# Designing a minibinder against a bacterial acyl-CoA thioesterase

The binder covers a patch of strands and loops on an acyl-CoA thioesterase from a Pseudobdellovibrionaceae bacterium. This surface mixes exposed hydrophobic side chains with several arginines and lysines, and the 83-residue minibinder lays its first and third helices across it. Every structure and binding verdict here is a computed prediction, untested by experiment.

Target sequence: MFHYEHRVQFYETDLMGIVHHSNYLRFFEEARVAWAHAKGLIDYQRPESAAHFAVLSTQVKHLRPALFGDLLKVQVQARREGIRVIFEYRILRDDVVLAVGESRHAPLGKDLKPIRLPEAMKTALEKESWTETWLSNS

Starting binder: QKYSKEDQDAVDDAIDAFSDFFHYLIKKYAPEDDEKQLREEVREYLKKEGVSDGVIDAVVDFLNDFYHVMKNGSYPFFFRVSR

This is the structural model for those sequences.
Amino acid sequence: MFHYEHRVQFYETDLMGIVHHSNYLRFFEEARVAWAHAKGLIDYQRPESAAHFAVLSTQVKHLRPALFGDLLKVQVQARREGIRVIFEYRILRDDVVLAVGESRHAPLGKDLKPIRLPEAMKTALEKESWTETWLSNS
Amino acid sequence: QKYSKEDQDAVDDAIDAFSDFFHYLIKKYAPEDDEKQLREEVREYLKKEGVSDGVIDAVVDFLNDFYHVMKNGSYPFFFRVSR
């Protein structure tokens, strides 16, 4: 299972060291970008060559707070839904689930032209293993 | 899954084949705030092209995504793009 690691920084927290809820969306983005890079969909030396996707929606379920200095493991799974890409995220501190989320995406053409999923993305999604949905089970 | 593999492939084919027309319709109806008319014209067009009802439903559903992105987007766009 793919995962991304993030060390919680001061600027992500309030005065009590609690991660502000908006930063969970940033952790999700970091994780899906890392996922895409690991699948060969992004070249960091040529970021303009990556396919573009609109974020259609995001959802976060907060179970326990993340704190300054936590080493977060962000697990990522993906599936295809027609022309959409659906990501699910599970954020852990050690073995404790802190948050679960989803983001839903559609590919972008020039001038927001409807386009189908790029073939490289379809190939990466076919290799994904999504055996259980995390958001409904938390 | 909401869509079968055959339906997903057929949606891809429809988007690829008719993308410019769909783009035209979205640009026509998004400023008018007329989502219903967009859906009706797409359904009628695809029905005449021989597309099955299941695939038509899926295409209409996905084109609604682009309609809302076009309608709600700001220009110049600093719209978030996922990779």

Each mutant is made from the best design so far and compared with it. All substitutions are in the binder.

## The binder's terminal loops

Phe79Leu leaves the binder about as likely to bind, by the model. The phenylalanine has no stable contact with the target, while the leucine rests against target Phe53. Binder Asp12 also gains a salt bridge to target Arg116, but the additions bring no clear benefit.

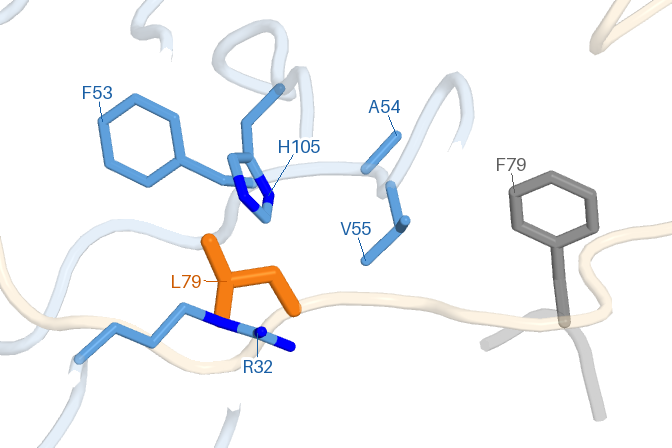
Phe79Leu near target Phe53 and Val55, with the old binder overlaid on the new pose, the old side chain gray, the new one orange and target residues blue. These views use one predicted model apiece and draw its polar contacts as dashes; some don't hold up in repeat predictions, and the text doesn't count them.

Val81Phe makes no real difference to predicted binding. The valine has no lasting partner, and the larger ring only grazes target Arg32, Ala50 and His52, probably too lightly to bury much surface.

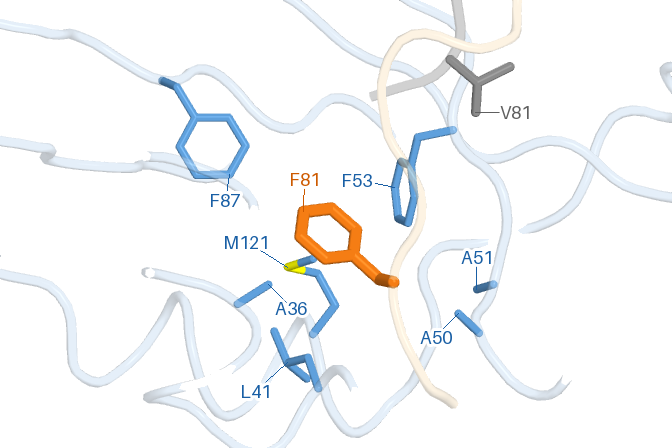
Val81Phe near target Ala50, Ala51 and Phe53, with the old binder overlaid on the new pose.

With Lys2Arg, the modelled chance of binding stays level. The positive charge is conserved, and neither side chain holds on to the target.

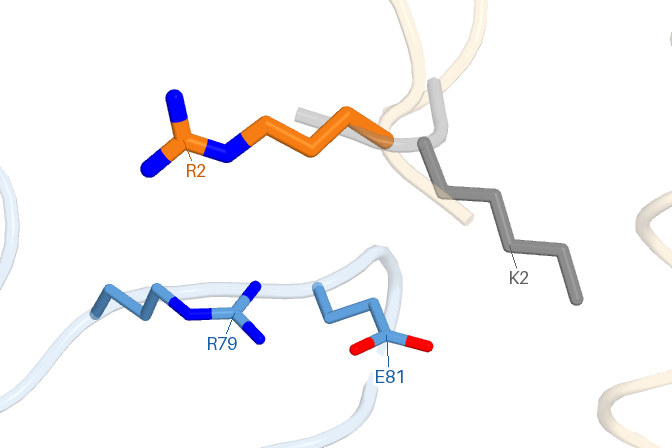
Lys2Arg beside target Arg79 and Glu81.

The model rates Arg80Leu about as likely to bind as the starting design. The binder's arginine only brushes target Glu29. The leucine lies against target Phe53 and Met121 and makes a backbone hydrogen bond with Ala51, a sensible hydrophobic match that earns nothing overall.

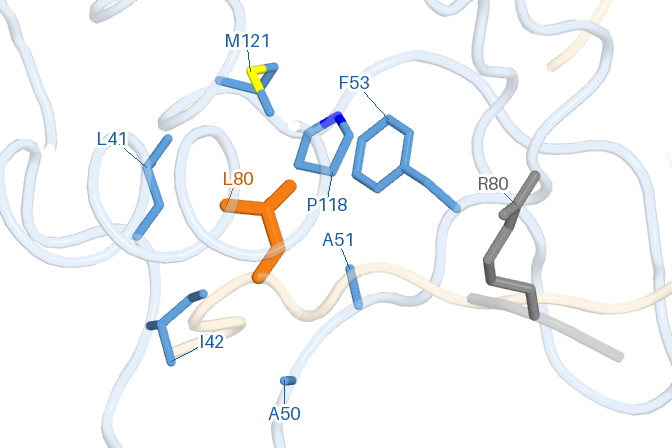
Arg80Leu near target Ala51, Phe53 and Met121, with the old binder overlaid on the new pose.

Arg80Gln is likewise neutral in the prediction. In place of the faint Glu29 contact, the glutamine meets target Ile42 and Asp43, and its backbone bonds to that of Leu41. Different side chains find different partners here, which suggests an adaptable tail.

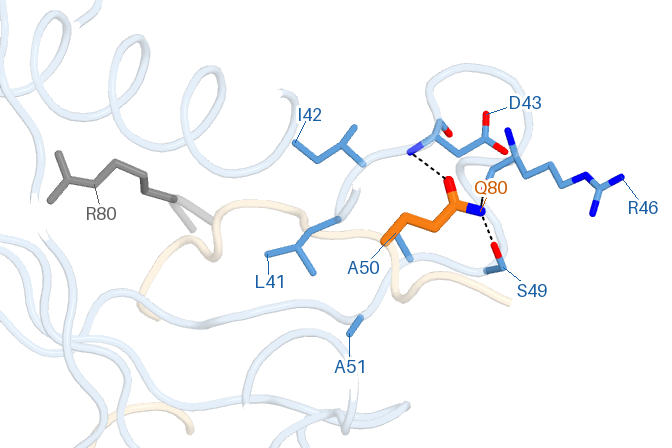
Arg80Gln near target Leu41, Ile42 and Asp43, with the old binder overlaid on the new pose.

Arg83Asn leaves the computed likelihood of binding essentially unchanged. The binder's terminal arginine has no regular partner, and the asparagine merely skims target Ser49. None of these substitutions is kept.

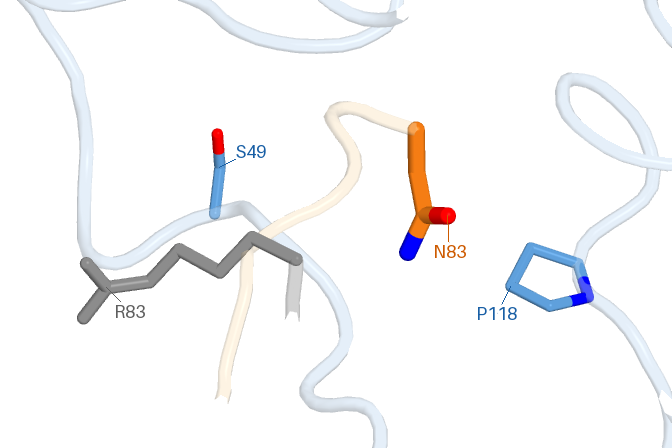
Arg83Asn near target Ser49 and Pro118, with the old binder overlaid on the new pose.

## Helix 1 at the target's Arg80–Gly82 turn

Gln8Asp makes the binder more likely to bind, by the model. The glutamine simply leans on target Arg80 and Gly82. The aspartate keeps those contacts and adds hydrogen bonds, one from its own backbone to Arg80 and one to the backbone of Gly82. A short, acidic side chain plausibly suits a turn with exposed backbone and an arginine nearby.

Further along the helix, binder Asp12 trades its salt bridge with target Arg80 for one with Arg116, and both Asp12 and Ile15 settle against target Ile83. This mutant becomes the best design so far.

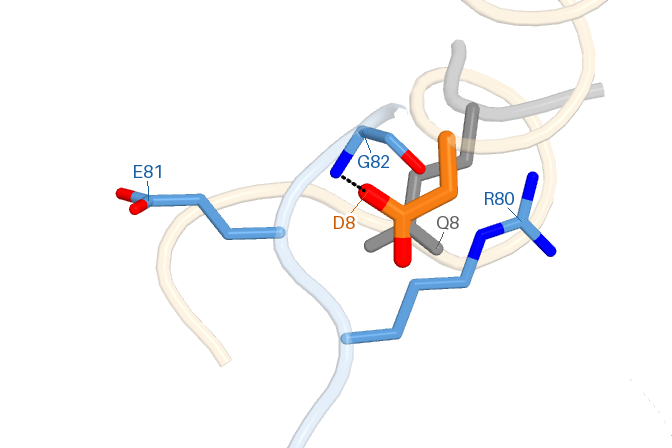
Gln8Asp beside target Arg80, Glu81 and Gly82.

## Helix 3 on the target's strands

Phe66Leu is less likely to bind, by the model. The ring spans target Leu108, Leu112, Lys113 and Pro114, whereas the leucine reaches only Leu108 and Pro114. The salt bridge from binder Asp61 to target Arg84 disappears too, along with binder Tyr75's contact with target Leu112. In this setting, the smaller side chain seems to loosen its neighbours, and it is not kept.

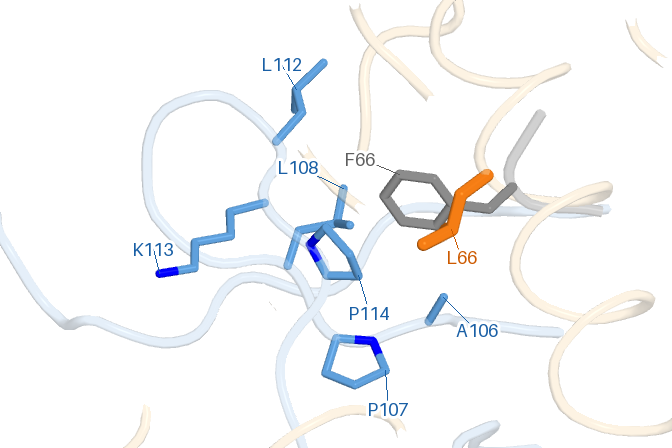
Phe66Leu among target Leu108, Leu112, Lys113 and Pro114.

Asp65Ser sharply lowers the predicted chance of binding. The aspartate sits against target Leu56 and forms a salt bridge with Arg84, while the serine offers just a hydrogen bond to Arg84. The binder's Arg80 picks up target His52, but that apparently cannot make up for losing the charge pair and the Leu56 contact. Asp65 stays.

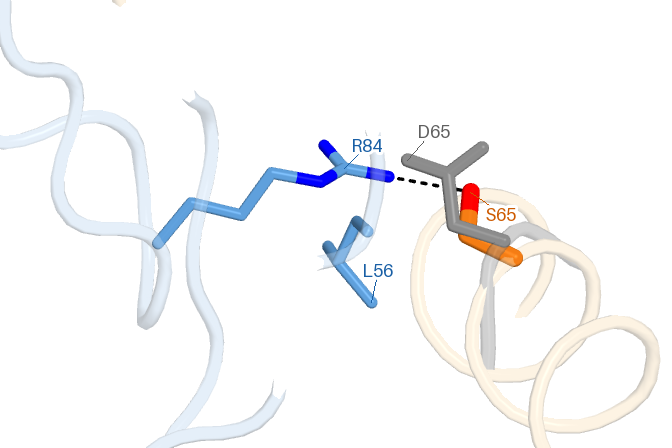
Asp65Ser beside target Leu56 and Arg84.

## Helix 1 along the target's Asp111–Pro114 stretch

Ser19Asp, His23Lys and Tyr75Met together give a mutant that is far less likely to bind, by the model. Beforehand, Ser19 hydrogen-bonds to the backbone of target Pro114, His23 bonds to the backbone of Asp111 while lying along Lys113 and Pro114, and Tyr75 touches target Leu112.

The mutant cannot be placed reliably, so its contacts are unknown. Aspartate lacks serine's hydroxyl donor, and lysine could be repelled by target Lys113, but no single substitution can be blamed. All three are dropped.

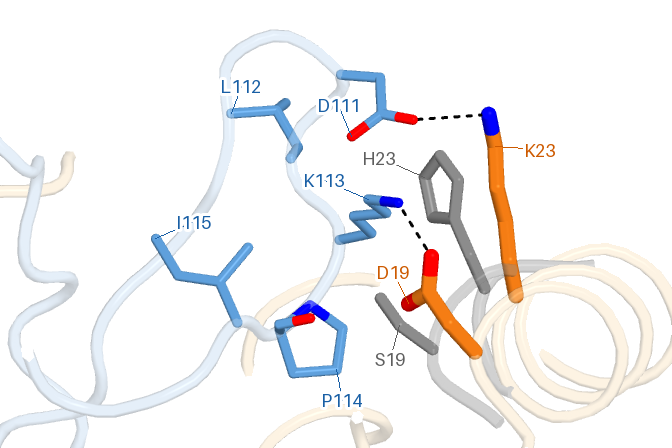
His23Lys and Ser19Asp beside target Asp111, Lys113 and Pro114.

Ile26Arg also makes binding much less likely in the model. The isoleucine only just reaches target Pro114, and the arginine mutant has no trustworthy docked position. So light a contact does not explain the drop. A long, positive side chain may disturb the binder's own helix packing or sit badly near target Lys113, and Ile26 is retained.

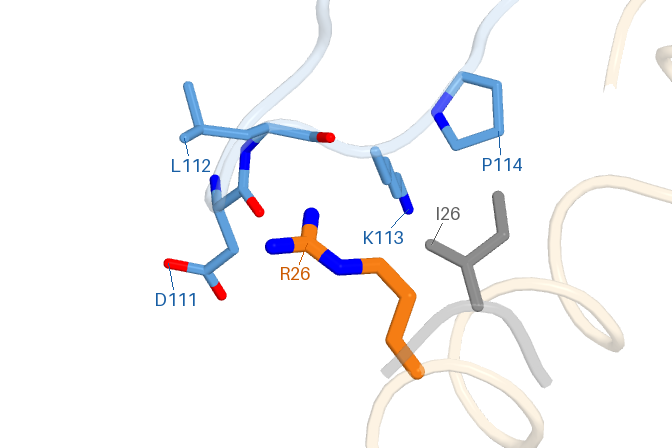
Ile26Arg near target Lys113 and Pro114, with the mutant overlaid on the earlier design's pose.

## Helix 3 and the tail beyond it

Combining Asp65Lys, Pro76Glu and Phe77Tyr cuts the modelled likelihood of binding steeply. Originally Asp65 pairs with target Arg84 and touches Leu56, Pro76 rests on target Val55, and Phe77 meets target Glu29. The model finds no convincing arrangement for the mutant, which is discarded. Putting a positive charge opposite Arg84 is a reasonable suspect given the Asp65Ser result, though the tail substitutions may contribute.

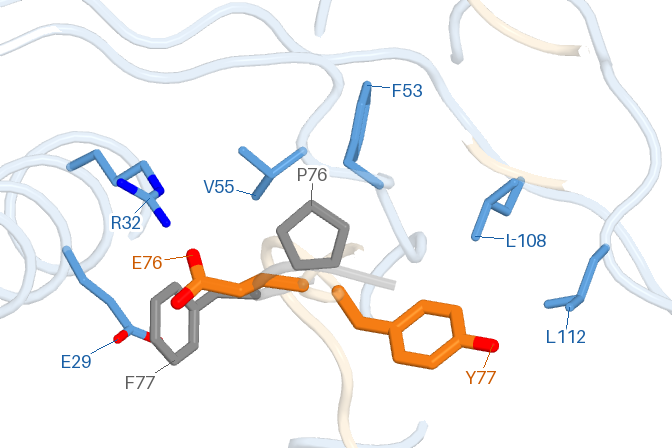
Phe77Tyr and Pro76Glu near target Glu29, Phe53 and Val55, with the mutant overlaid on the earlier design's pose.

Phe79Pro is neither more nor less likely to bind, by the model. In the best design so far, Phe79 nestles among target Arg32, Ala36, Phe53, Phe87 and Met121, with a backbone hydrogen bond to Phe53. Proline keeps none of this. Binder Tyr75 and Arg80 also lose contacts, and Asp12 comes close to the like-charged target Glu119.

The contacts do not account for the tie, which suggests that this well-buried ring contributes less than its appearance implies. The proline is not adopted.

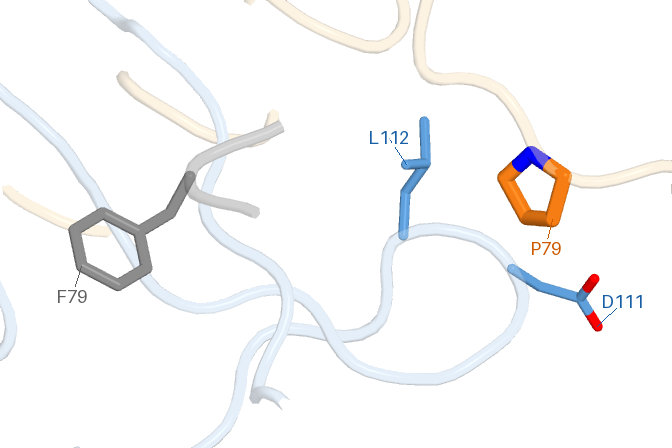
Phe79Pro with target Asp111 and Leu112, the old binder overlaid on the new pose.

With Phe62Val, Phe77Gly and Phe79Leu together, the model finds the binder more likely to bind. Val62 keeps the ring's contacts with target Ile83 and Arg84 but gives up Ala106 and Pro114. Gly77 leaves target Glu29 and lightly brushes Phe53 and Val55. Leu79 keeps the backbone bond to Phe53 without the ring's wider contacts. Elsewhere, binder Lys27 gains a salt bridge to target Asp111, and binder Arg80 meets target His52.

Removing bulk may let the binder seat more comfortably, but the credit belongs to the group. All three are carried into the new best design so far.

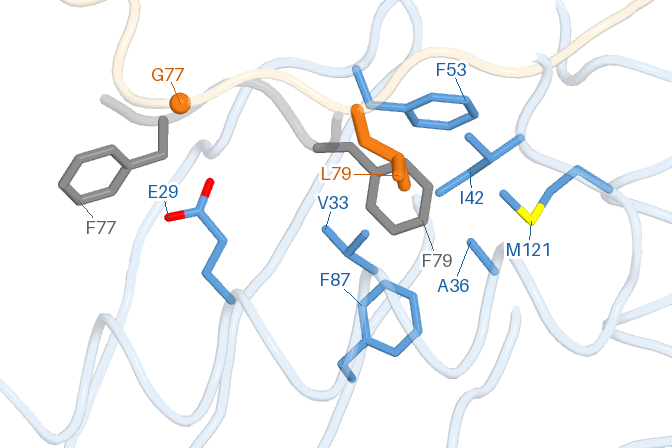
Phe79Leu and Phe77Gly near target Glu29, Ala36, Phe53 and Phe87.

## The acidic face of helix 1

The mutant carrying Lys2Thr, Asp9Glu and Asp13Ser is far less likely to bind, by the model. Lys2 only grazes target Arg79 and Glu81, but Asp9 and Asp13 form salt bridges with target Arg80 and Arg116, respectively. None of the replacements keeps a stable contact. Binder Asp8 also loses its backbone bond to target Arg80, and Lys5 its salt bridge to target Glu126.

Binder Asp12 takes up target Arg80, and Val69 and Phe78 gain hydrophobic contacts, without rescuing the mutant. Disruption of the charged network is a likely cause, though the substitutions cannot be separated. None is kept.

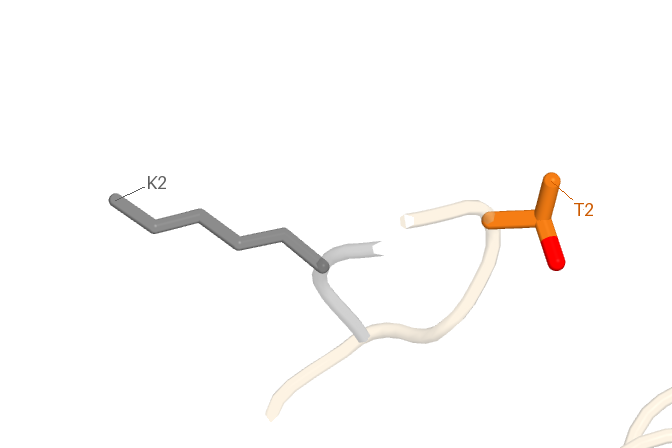
Lys2Thr with the old binder overlaid on the new pose and no target residue close enough to draw.

Asp12Glu, Asp61Ser and Arg80Gly jointly bring a large fall in the predicted likelihood of binding. Asp12 pairs with target Arg116 and Lys122, touches Ile83 and bonds to the backbone of Leu117. Glutamate preserves all this and adds a salt bridge to target Arg80. Ser61, however, replaces a salt bridge to target Arg84 with a hydrogen bond, and Gly80 loses target His52.

The weaker pairing with Arg84 echoes Asp65Ser and may be responsible, although the longer glutamate or the flexible glycine could also matter. The set is dropped.

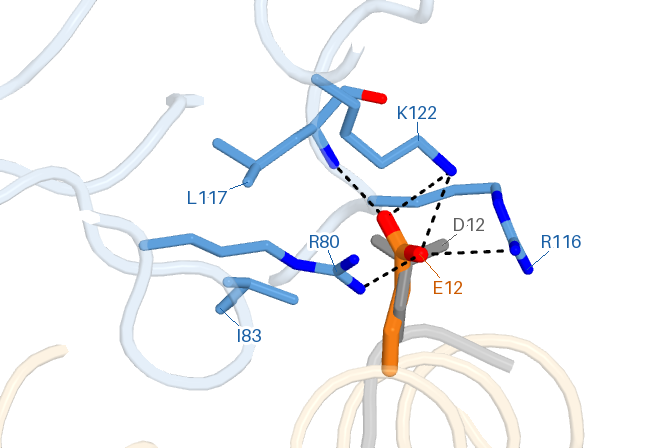
Asp12Glu among target Arg80, Ile83, Arg116, Leu117 and Lys122.

## Around the target's Pro114, His52 and Arg116

Phe66Leu, now made alongside Val62, Gly77 and Leu79, leaves the binder more likely to bind, by the model. Here the ring touches target Ile83, Ala106, Pro107, Leu108 and Pro114. Leucine retains Ala106, Leu108 and Pro114, while binder Ile26 loses its contact with Pro114.

Lost contacts cannot explain a gain, and the same substitution was unfavourable earlier. This time the salt bridge from binder Asp61 to target Arg84 survives, and Val62, a helical turn away, may change how the leucine fits. The mutant becomes the best design so far.

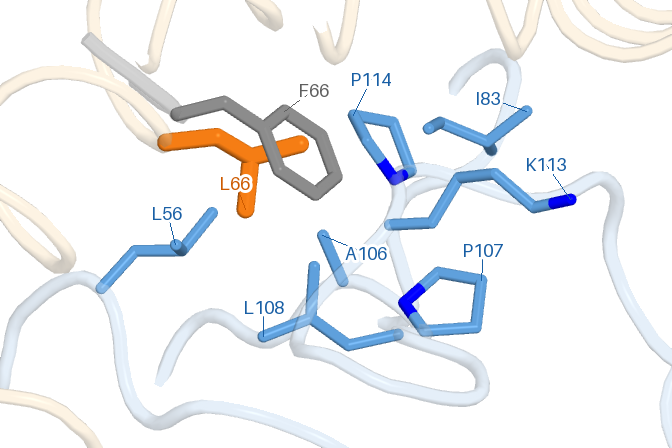
Phe66Leu among target Ile83, Ala106, Leu108 and Pro114.

For Phe78Tyr, the computed chance of binding hardly moves. The phenylalanine has no consistent partner, while the tyrosine lies against target His52. This extra tail contact brings no evident advantage, so Phe78 remains.

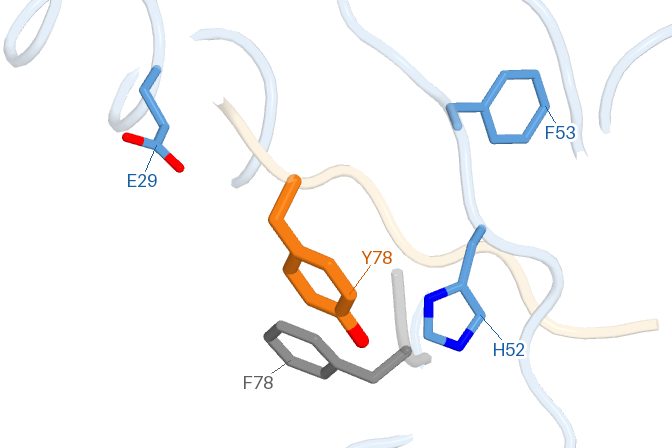
Phe78Tyr near target Glu29, His52 and Phe53, with the old binder overlaid on the new pose.

Asp12Tyr is much less likely to bind, by the model. The aspartate links target Arg116, Lys122 and the Leu117 backbone while resting on Ile83, and with tyrosine no dependable complex emerges. A bulky, neutral ring cannot form those salt bridges and probably crowds the site. Asp12 stays.

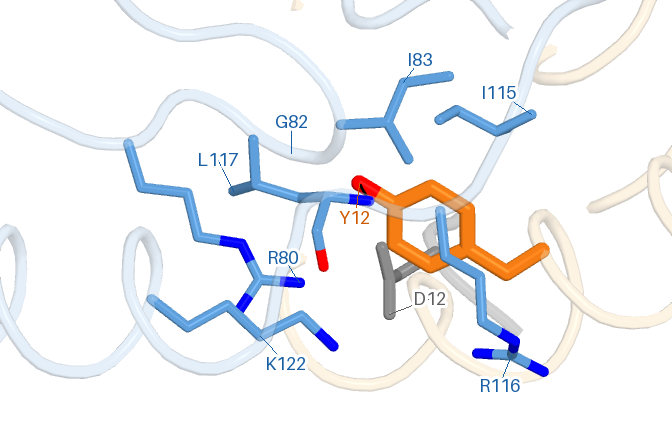
Asp12Tyr among target Ile83, Arg116, Leu117 and Lys122.

## The whole interface

The best design overall carries Gln8Asp, Phe62Val, Phe66Leu, Phe77Gly and Phe79Leu. By the model, it is far more likely to bind than the starting design, and its interface is predicted with confidence.

Final binder: QKYSKEDDDAVDDAIDAFSDFFHYLIKKYAPEDDEKQLREEVREYLKKEGVSDGVIDAVVDVLNDLYHVMKNGSYPGFLRVSR

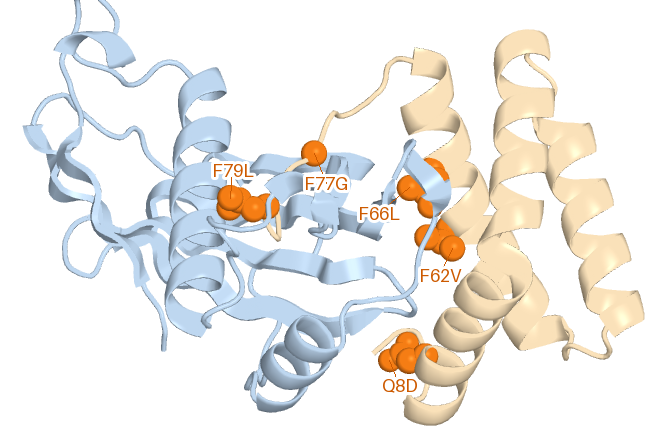
The final complex, with the target pale blue, the binder pale orange and side chains that differ from the start shown as orange spheres.

The predictions favour short, acidic side chains facing this target's basic residues. On the binder, Asp8 fits the target's Arg80–Gly82 turn, Asp12 bridges Arg116 and Lys122, and Asp65 pairs with Arg84. Binder Asp9, Asp13 and Asp61 extend that network, though they are only tested in combinations. Binder Ser19 and His23, also only changed together, supply hydrogen bonds to the target backbone at Pro114 and Asp111.

Between these polar anchors, the predictions favour aliphatic side chains, with binder Ile15, Val62, Leu63 and Leu66 covering the patch formed by target Ile83, Leu108 and Pro114. The preferred size at binder position 66 depends on the rest of the design. The modelled results argue against a bulky neutral residue at binder position 12, removing the negative charge at 65, or placing arginine at 26, and they give little reason to pursue extra contacts through single substitutions in the tail.